# Pairing a minibinder with an alpha-mannosidase strand

Look first at a phenylalanine in a loop of our target, just beyond the end of a strand. Its ring belongs to a site rich in leucine, isoleucine and valine, on a bacterial alpha-mannosidase, possibly a single domain of it.

The target sequence: MFNQALVIEAVKLAEDGSGDVIVRLYESLGERSTGLITANFESRMVQSVDLLERPVEAPGVKPGVGAAELTLRPFQLVTLRFSR

The starting 93-residue minibinder: DDITIVIFPFPDDKLIIAIAISKNKPVIFAARYKDDDDDEELEFELAEIDDKDEEDIVKEFQEFLEKYLGEYLSQKDIEELVKALEELLDQLD

Folding the sequences together gives this model.
């Protein structure tokens, strides 16, 4: 089932030229929402990042290999990095 | 409550294509990174799923790929992207 609460806002390549992928998303319904985000390529790590695309801890983001588990608060914005 | 996003990175061409569902619409993100200071990003919304048949949505996507990204994508790349869209649309039953 598709999760309508979580909205992908942007997808881009990382600024450092590594080939990593940056995904920006947010909770859109004003509710606490959970989900799992994955991609169709092998990823060594999926984790939250700051505006400089550097790893940080973010509330409700559980990083992992190949996927990240998300438990987002209402309207929470998260930036994720899919490392190759 | 899974988020589904399908990402096709083409790093040698400095290109990324992603397909996601946003607000009941398939949305295509395409970004090209040039070797100069400016990046080009394209975002393309397909028709809302309820407005058109799946076949029409898939055809629109394929035409977009051929028109705007055809010089970077092989026919096999296009077929894989179309298959990915079809799989995402099937998840919306």
């Amino acid at each position: 089932m598709f999760n309508q609460a979580l909205v992908i806002e942007a997808v881009k390549l990382a600024e450092d030229g590594s080939g990593d992928v940056i995904v920006r998303l947010y909770e859109s319904l004003g509710e606490r929402s959970t989900g799992l985000i994955t991609a169709n390529f092998e990823s060594r790590m999926v984790q939250s990042v700051d505006l400089l695309e550097r790893p940080v801890e973010a509330p409700g983001v559980k990083p992992g290999v190949g996927a990240a588990e998300l438990t987002l608060r209402p309207f929470q914005l998260v930036t994720l990095r899919f490392s190759r | 409550d899974d988020i589904t996003i399908v990402i096709f990175p083409f790093p040698d061409d400095k290109l990324i294509i992603a397909i996601a569902i946003s607000k009941n619409k398939p949305v295509i993100f395409a970004a090209r990174y040039k070797d100069d200071d400016d990046d080009e990003e394209l975002e393309f919304e397909l028709a809302e799923i309820d407005d058109k048949d799946e076949e029409d949505i898939v055809k629109e996507f394929q035409e977009f790929l051929e028109k705007y990204l055809g010089e970077y994508l092989s026919q096999k790349d296009i077929e894989e992207l179309v298959k990915a869209l079809e799989e995402l649309l099937d998840q919306l039953d």

All structures and binding outcomes here are model predictions, and experiments might disagree.

That phenylalanine is target F41. The binder's first strand runs alongside it and the preceding target strand, while its second and third strands cover target I8 to L13. Each variant is built on the best design so far, which we call the reference.

## The binder's strands and amino terminus

When F8M/A18H/N24G is modeled, the complex is destabilized, and no reliable pose emerges. In the reference, binder F8 grazes target N40, A18 rests on target V11, and N24 hydrogen-bonds to target Q4. Histidine may crowd V11, and glycine has no side chain to offer, but we cannot separate these effects.

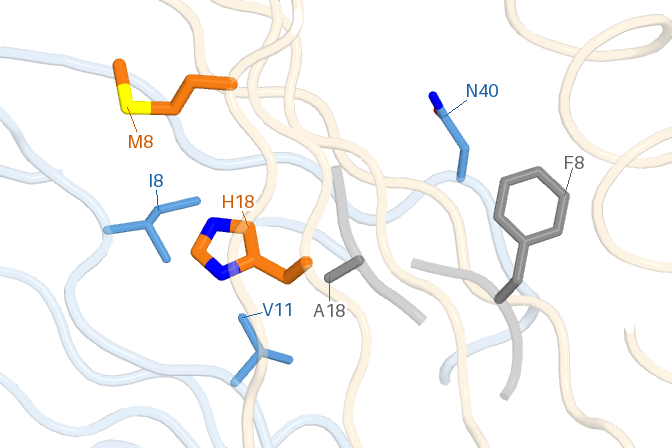
A18H and F8M near target I8, V11 and N40, with old side chains gray, new ones orange and target residues blue. Here and below, any dashes link polar atoms that lie close in one sampled model; the text counts only contacts that most of the models share.

Next to the reference, the D1K variant is predicted to bind better. The aspartate only brushes the target, whereas lysine lies against target M1, F2 and N3 and hydrogen-bonds to N3 through its backbone. Binder I3 and I5 gain backbone bonds to target T38 and N40, suggesting firmer strand pairing. We keep K1.

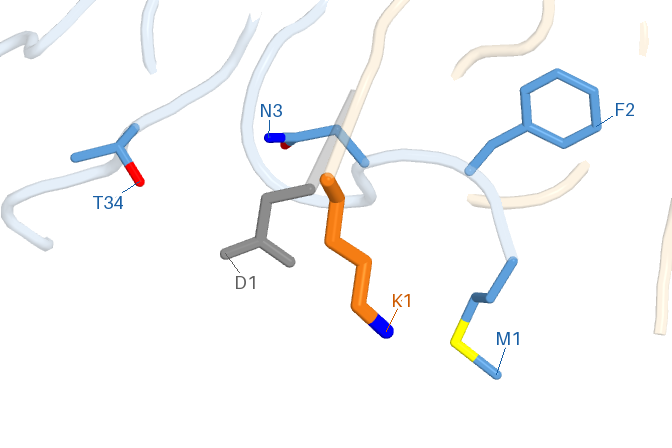
D1K beside target M1, F2, N3 and T34.

For I7Q/I21W/L92K, the predicted effect on binding is unfavorable. Binder I7 had touched target V21 and F41, and I21 and L92 had touched target F2. None of the replacements holds a lasting contact, and the binder sits differently. Polar groups at two greasy contacts are plausible culprits, as is tryptophan's bulk.

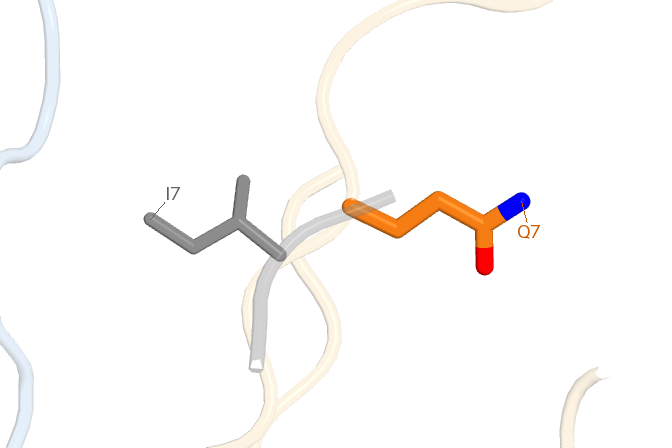
I7Q, with the old binder laid onto the new pose and no target residue close enough to draw.

Per the model, binding after K1S moves upward. Serine gives up target M1 and F2 but retains both the packing and the backbone bond with N3, while binder I7 picks up target A39. Apparently the long, charged side chain is dispensable. S1 carries forward.

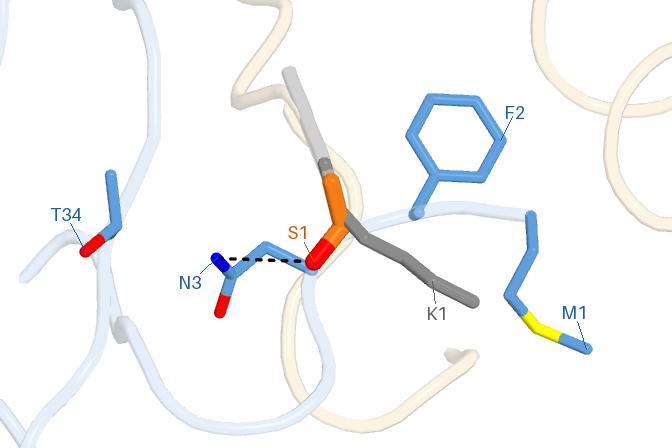
K1S beside target M1, F2, N3 and T34.

## The flanks of the interface

Modeling E48I strongly destabilizes the complex, leaving no dependable pose. Binder E48, on the fourth strand, has no stable contact with the target, so the contacts don't explain this.

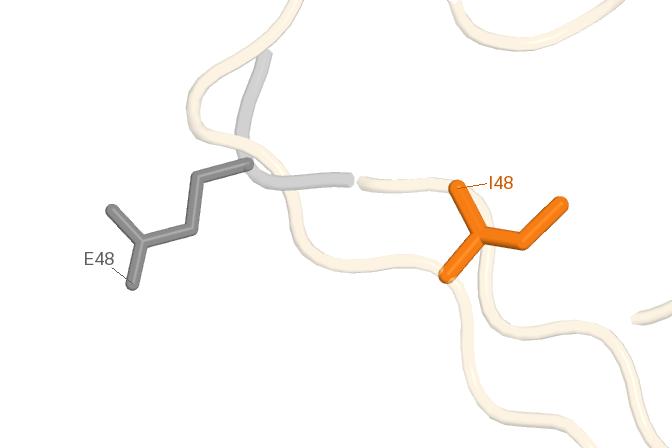
E48I laid onto the earlier design's pose, with no target residue close enough to draw.

The L92P variant is expected to bind worse than the reference. Leucine, near the binder's carboxyl end, had leaned on target F2, and proline does not. The first strand also loses contacts with target N3, I37 and A39, so the disturbance seems to spread.

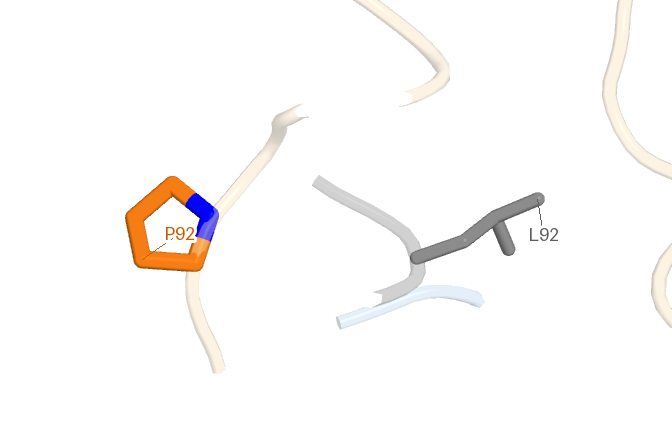
L92P, with the old binder laid onto the new pose and no target residue near enough to show.

## Around target L13, F41 and F2

P9Y/S22E/A31V has a favorable computed effect on binding. Proline touched only target R84, while tyrosine's broad ring spans L13, F41 and R84. Binder position 22 trades a hydrogen bond to the backbone of target I8 for one to A5, and V31 reaches target V11 more fully than alanine did. The pose shifts, and although no single mutation can claim the gain, all three stay.

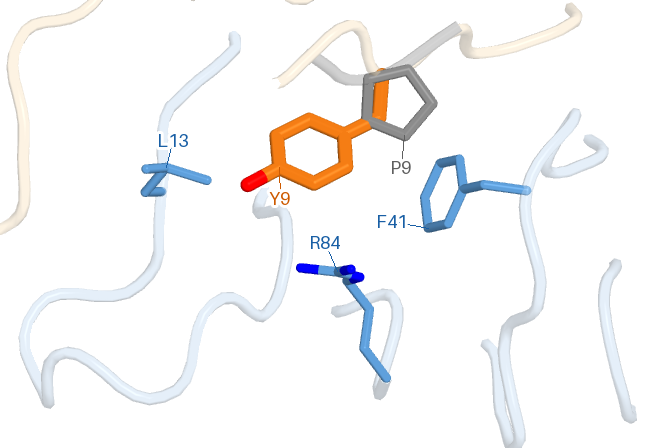
P9Y among target L13, F41 and R84, with the old binder laid onto the new pose.

After E48Q, predicted binding moves neither up nor down. Glutamate skims target M1 and F2, and neutral glutamine settles against F2, while binder I5 loses target L6. The charge seems to matter little here, and the reference stands.

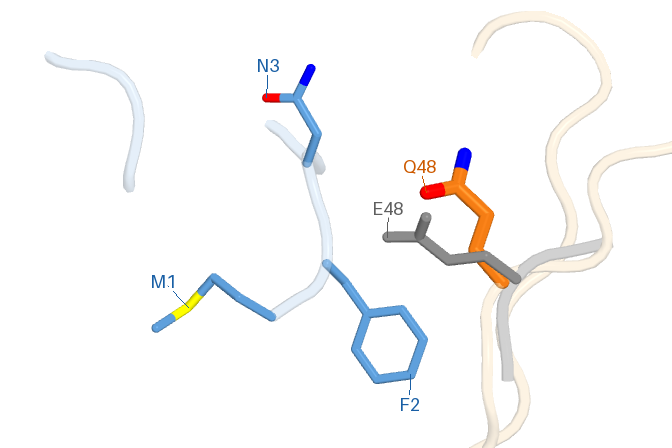
E48Q near target M1, F2 and N3.

When F8M/L46W/E48Q is modeled, the complex is less stable. Methionine meets target N40 as phenylalanine did, neither W46 nor Q48 holds on to the target, and binder I7 loses target F41. Since E48Q alone is neutral, suspicion falls on the other two mutations or the combination.

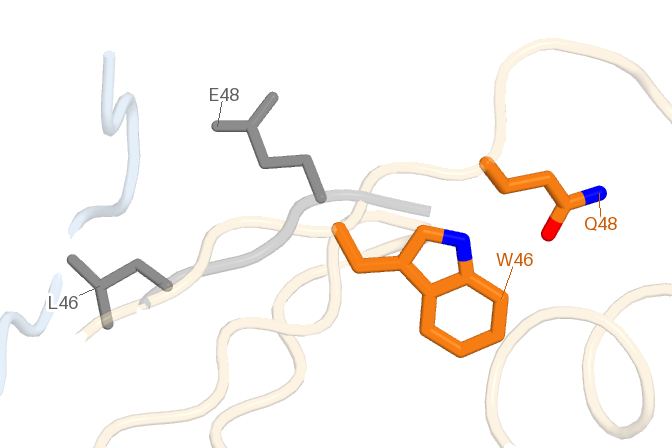
E48Q and L46W, with the old binder laid onto the new pose and no target residue in range.

## The paired strand and the hydrophobic center

Against the reference, I7T/F29L/D38N is predicted to bind far worse, with no trustworthy pose. Binder I7 had nestled among target V23, I37, F41 and F82, and F29 had covered target I8 through V11. Shrinking both probably costs more than any relief from removing D38's charge near target E15.

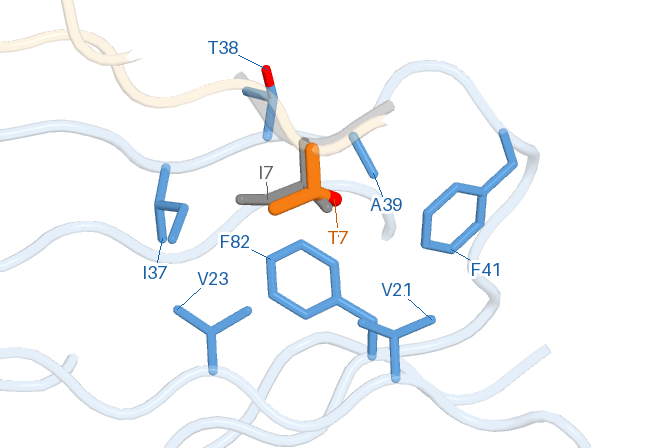
I7T amid target V23, I37, F41 and F82.

The computed effect of V6T on binding is neutral. Valine and threonine are similar in shape, and both only graze target T38 and N40, which may be why a hydroxyl is tolerated. We stay with valine.

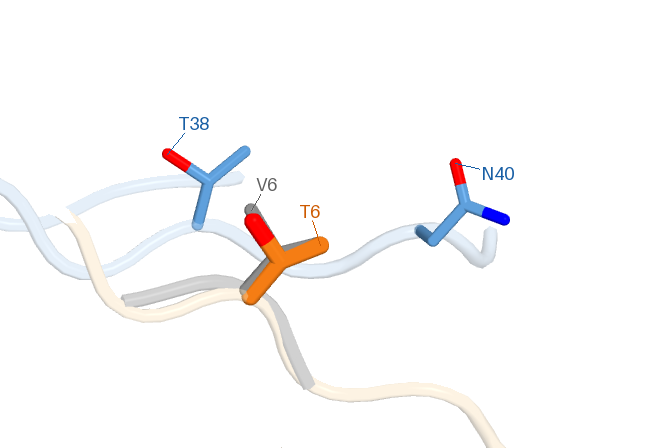
V6T beside target T38 and N40.

With I3T/I16L/E48I, modeled binding moves upward. Threonine keeps isoleucine's contact with target L6 and its backbone bond to L36, and adds another to T34. Binder L16 adds target K12 to its contacts with V11, L13 and V21, while I48 just brushes target F2. All three are retained, with credit unassigned. Notice that E48I was very damaging alone in an earlier reference, so its context evidently matters.

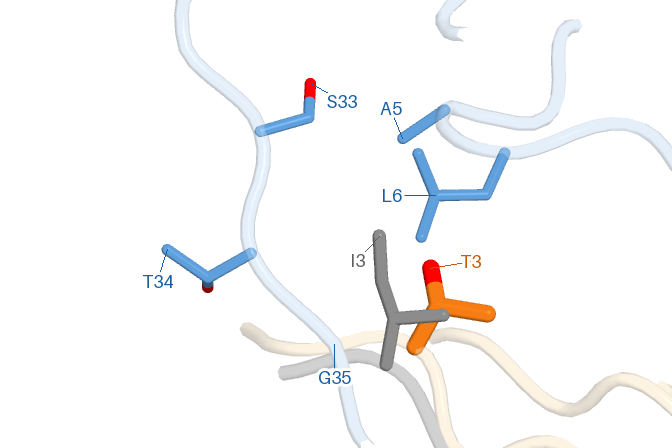
I3T near target A5, L6, T34 and G35.

In the model, Y33I greatly destabilizes the complex. Binder Y33 lies against target L13; isoleucine loses that contact and the pose shifts. The ring's reach is probably what counts, since hydrophobicity alone does not replace it.

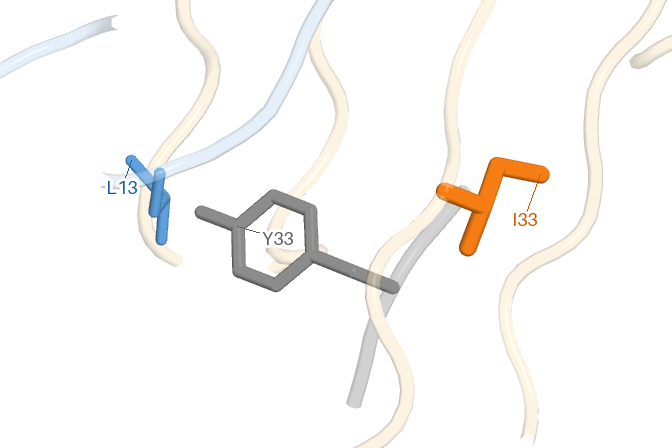
Y33I beside target L13.

The I5V/F8L/A18G variant is expected to bind far worse than the reference, and the model cannot place it with confidence. Binder I5 had touched target I8 and I37, F8 target N40, and A18 target I8. Every mutation removes carbon, likely loosening the fit, and glycine may also weaken its strand.

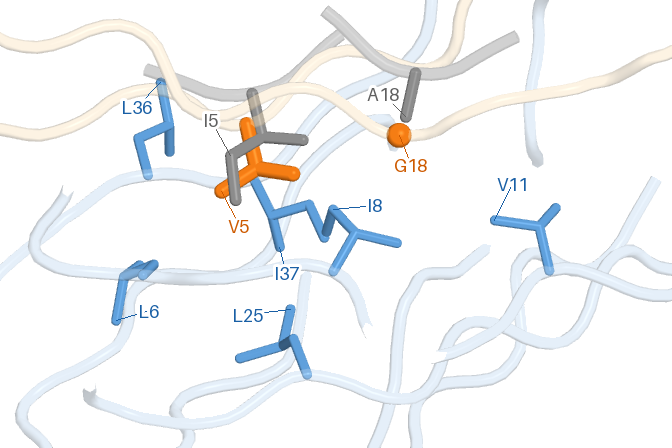
I5V and A18G near target L6, I8, V11 and I37.

## The binder's termini and neighboring strands

T3K is predicted to be strongly unfavorable for binding, with no reliable pose. Threonine sits against target L6 while its backbone pairs with T34 and L36. Like the original isoleucine, it is beta-branched and suits a strand; long, charged lysine plausibly fits neither role as well.

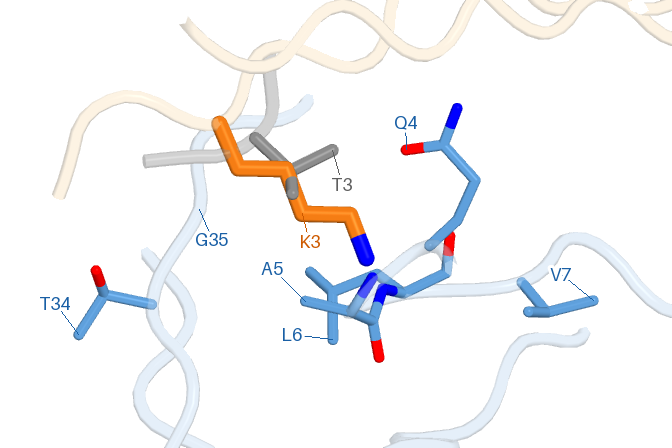
T3K laid onto the earlier design's pose, near target L6, T34 and G35.

Per the model, D93N leaves binding about where it was. Neither side chain at the binder's tip engages the target steadily, so we keep the reference.

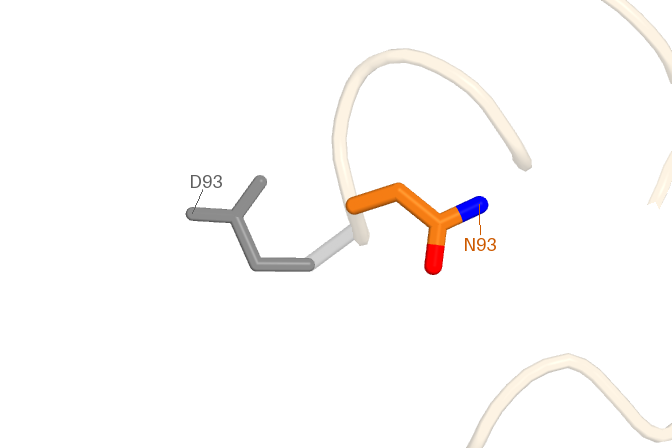
D93N, with no target residue close enough to draw.

When D2K is modeled, the complex is destabilized. Aspartate hydrogen-bonds to target T34, whereas lysine merely rests on G35. Binder V31 regains a contact with target V11, but that apparently does not repay the lost bond.

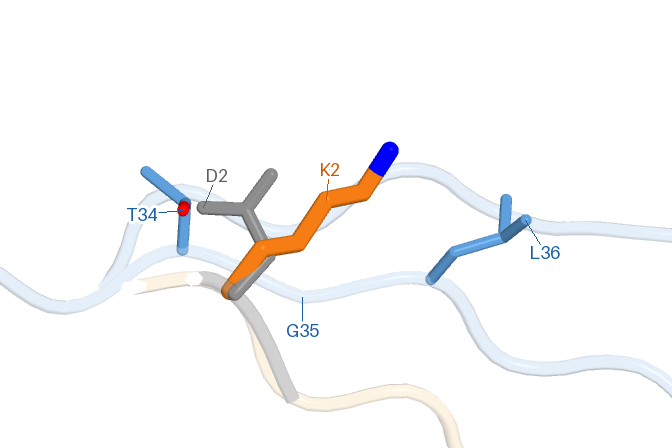
D2K beside target T34, G35 and L36.

Next to the reference, I7F/V31I/E80R is predicted to bind far worse, and its pose is uncertain. Binder I7 had fitted among target V23, I37, A39 and F82, where a ring may be too large. E80R also replaces a hydrogen-bond partner of target N40, and V31I enlarges a side chain at the edge of target V11. Any could contribute.

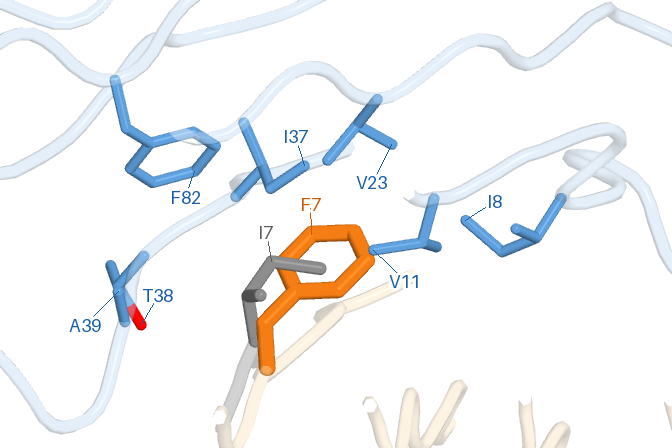
I7F laid onto the earlier design's pose, among target V23, I37, A39 and F82.

After T3S/A18M/K25M, computed binding drops sharply, again without a dependable pose. Serine lacks threonine's methyl group beside target L6, and methionine may overfill the space where binder A18 meets target I8. Binder K25 had only skimmed target F2 and Q4. We cannot single out one cause.

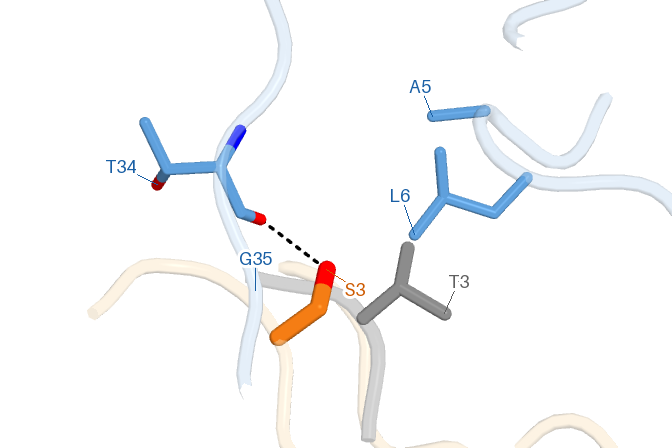
T3S near target A5, L6, T34 and G35.

## What this target wants

The best design carries D1S/I3T/P9Y/I16L/S22E/A31V/E48I. It has a confidently modeled interface and is predicted to bind far better than the start.

Its sequence: SDTTIVIFYFPDDKLLIAIAIEKNKPVIFAVRYKDDDDDEELEFELAIIDDKDEEDIVKEFQEFLEKYLGEYLSQKDIEELVKALEELLDQLD

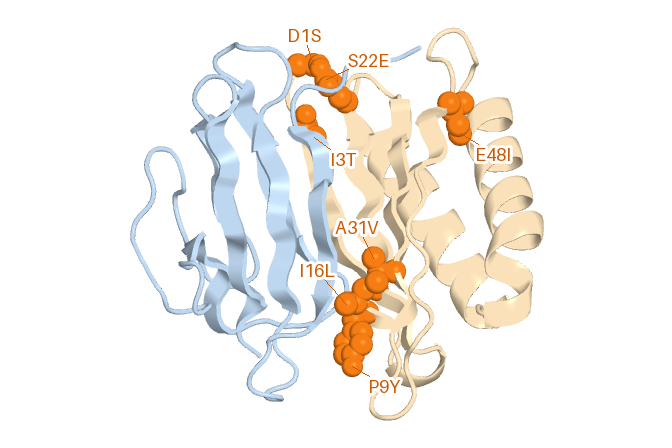
The final complex, with the target pale blue, the binder pale orange and side chains that differ from the start as orange spheres.

The predictions favor a binder strand whose positions 3, 5 and 7 pair through their backbones with target T34, L36, T38 and N40. Beta-branched side chains suit it: threonine at 3 against target L6, and isoleucines at 5 and 7 in the hydrophobic center around target I37. Ahead of these, the model prefers serine at 1 and a hydrogen-bonding aspartate at 2.

The favored design covers target I8 to L13 with binder Y9, L16, F29 and Y33, keeping a small alanine at 18. Support for the ring at 33 is direct, while the others were changed only in groups. Binder E22 and E80 add hydrogen bonds at the margins, and positions 6 and 93 tolerate conservative swaps.

The predictions argue against lysine at 2 or 3, isoleucine at 33 and proline at 92. Less firmly, since those mutations never came alone, they discourage changing the size or polarity of binder I7 or A18.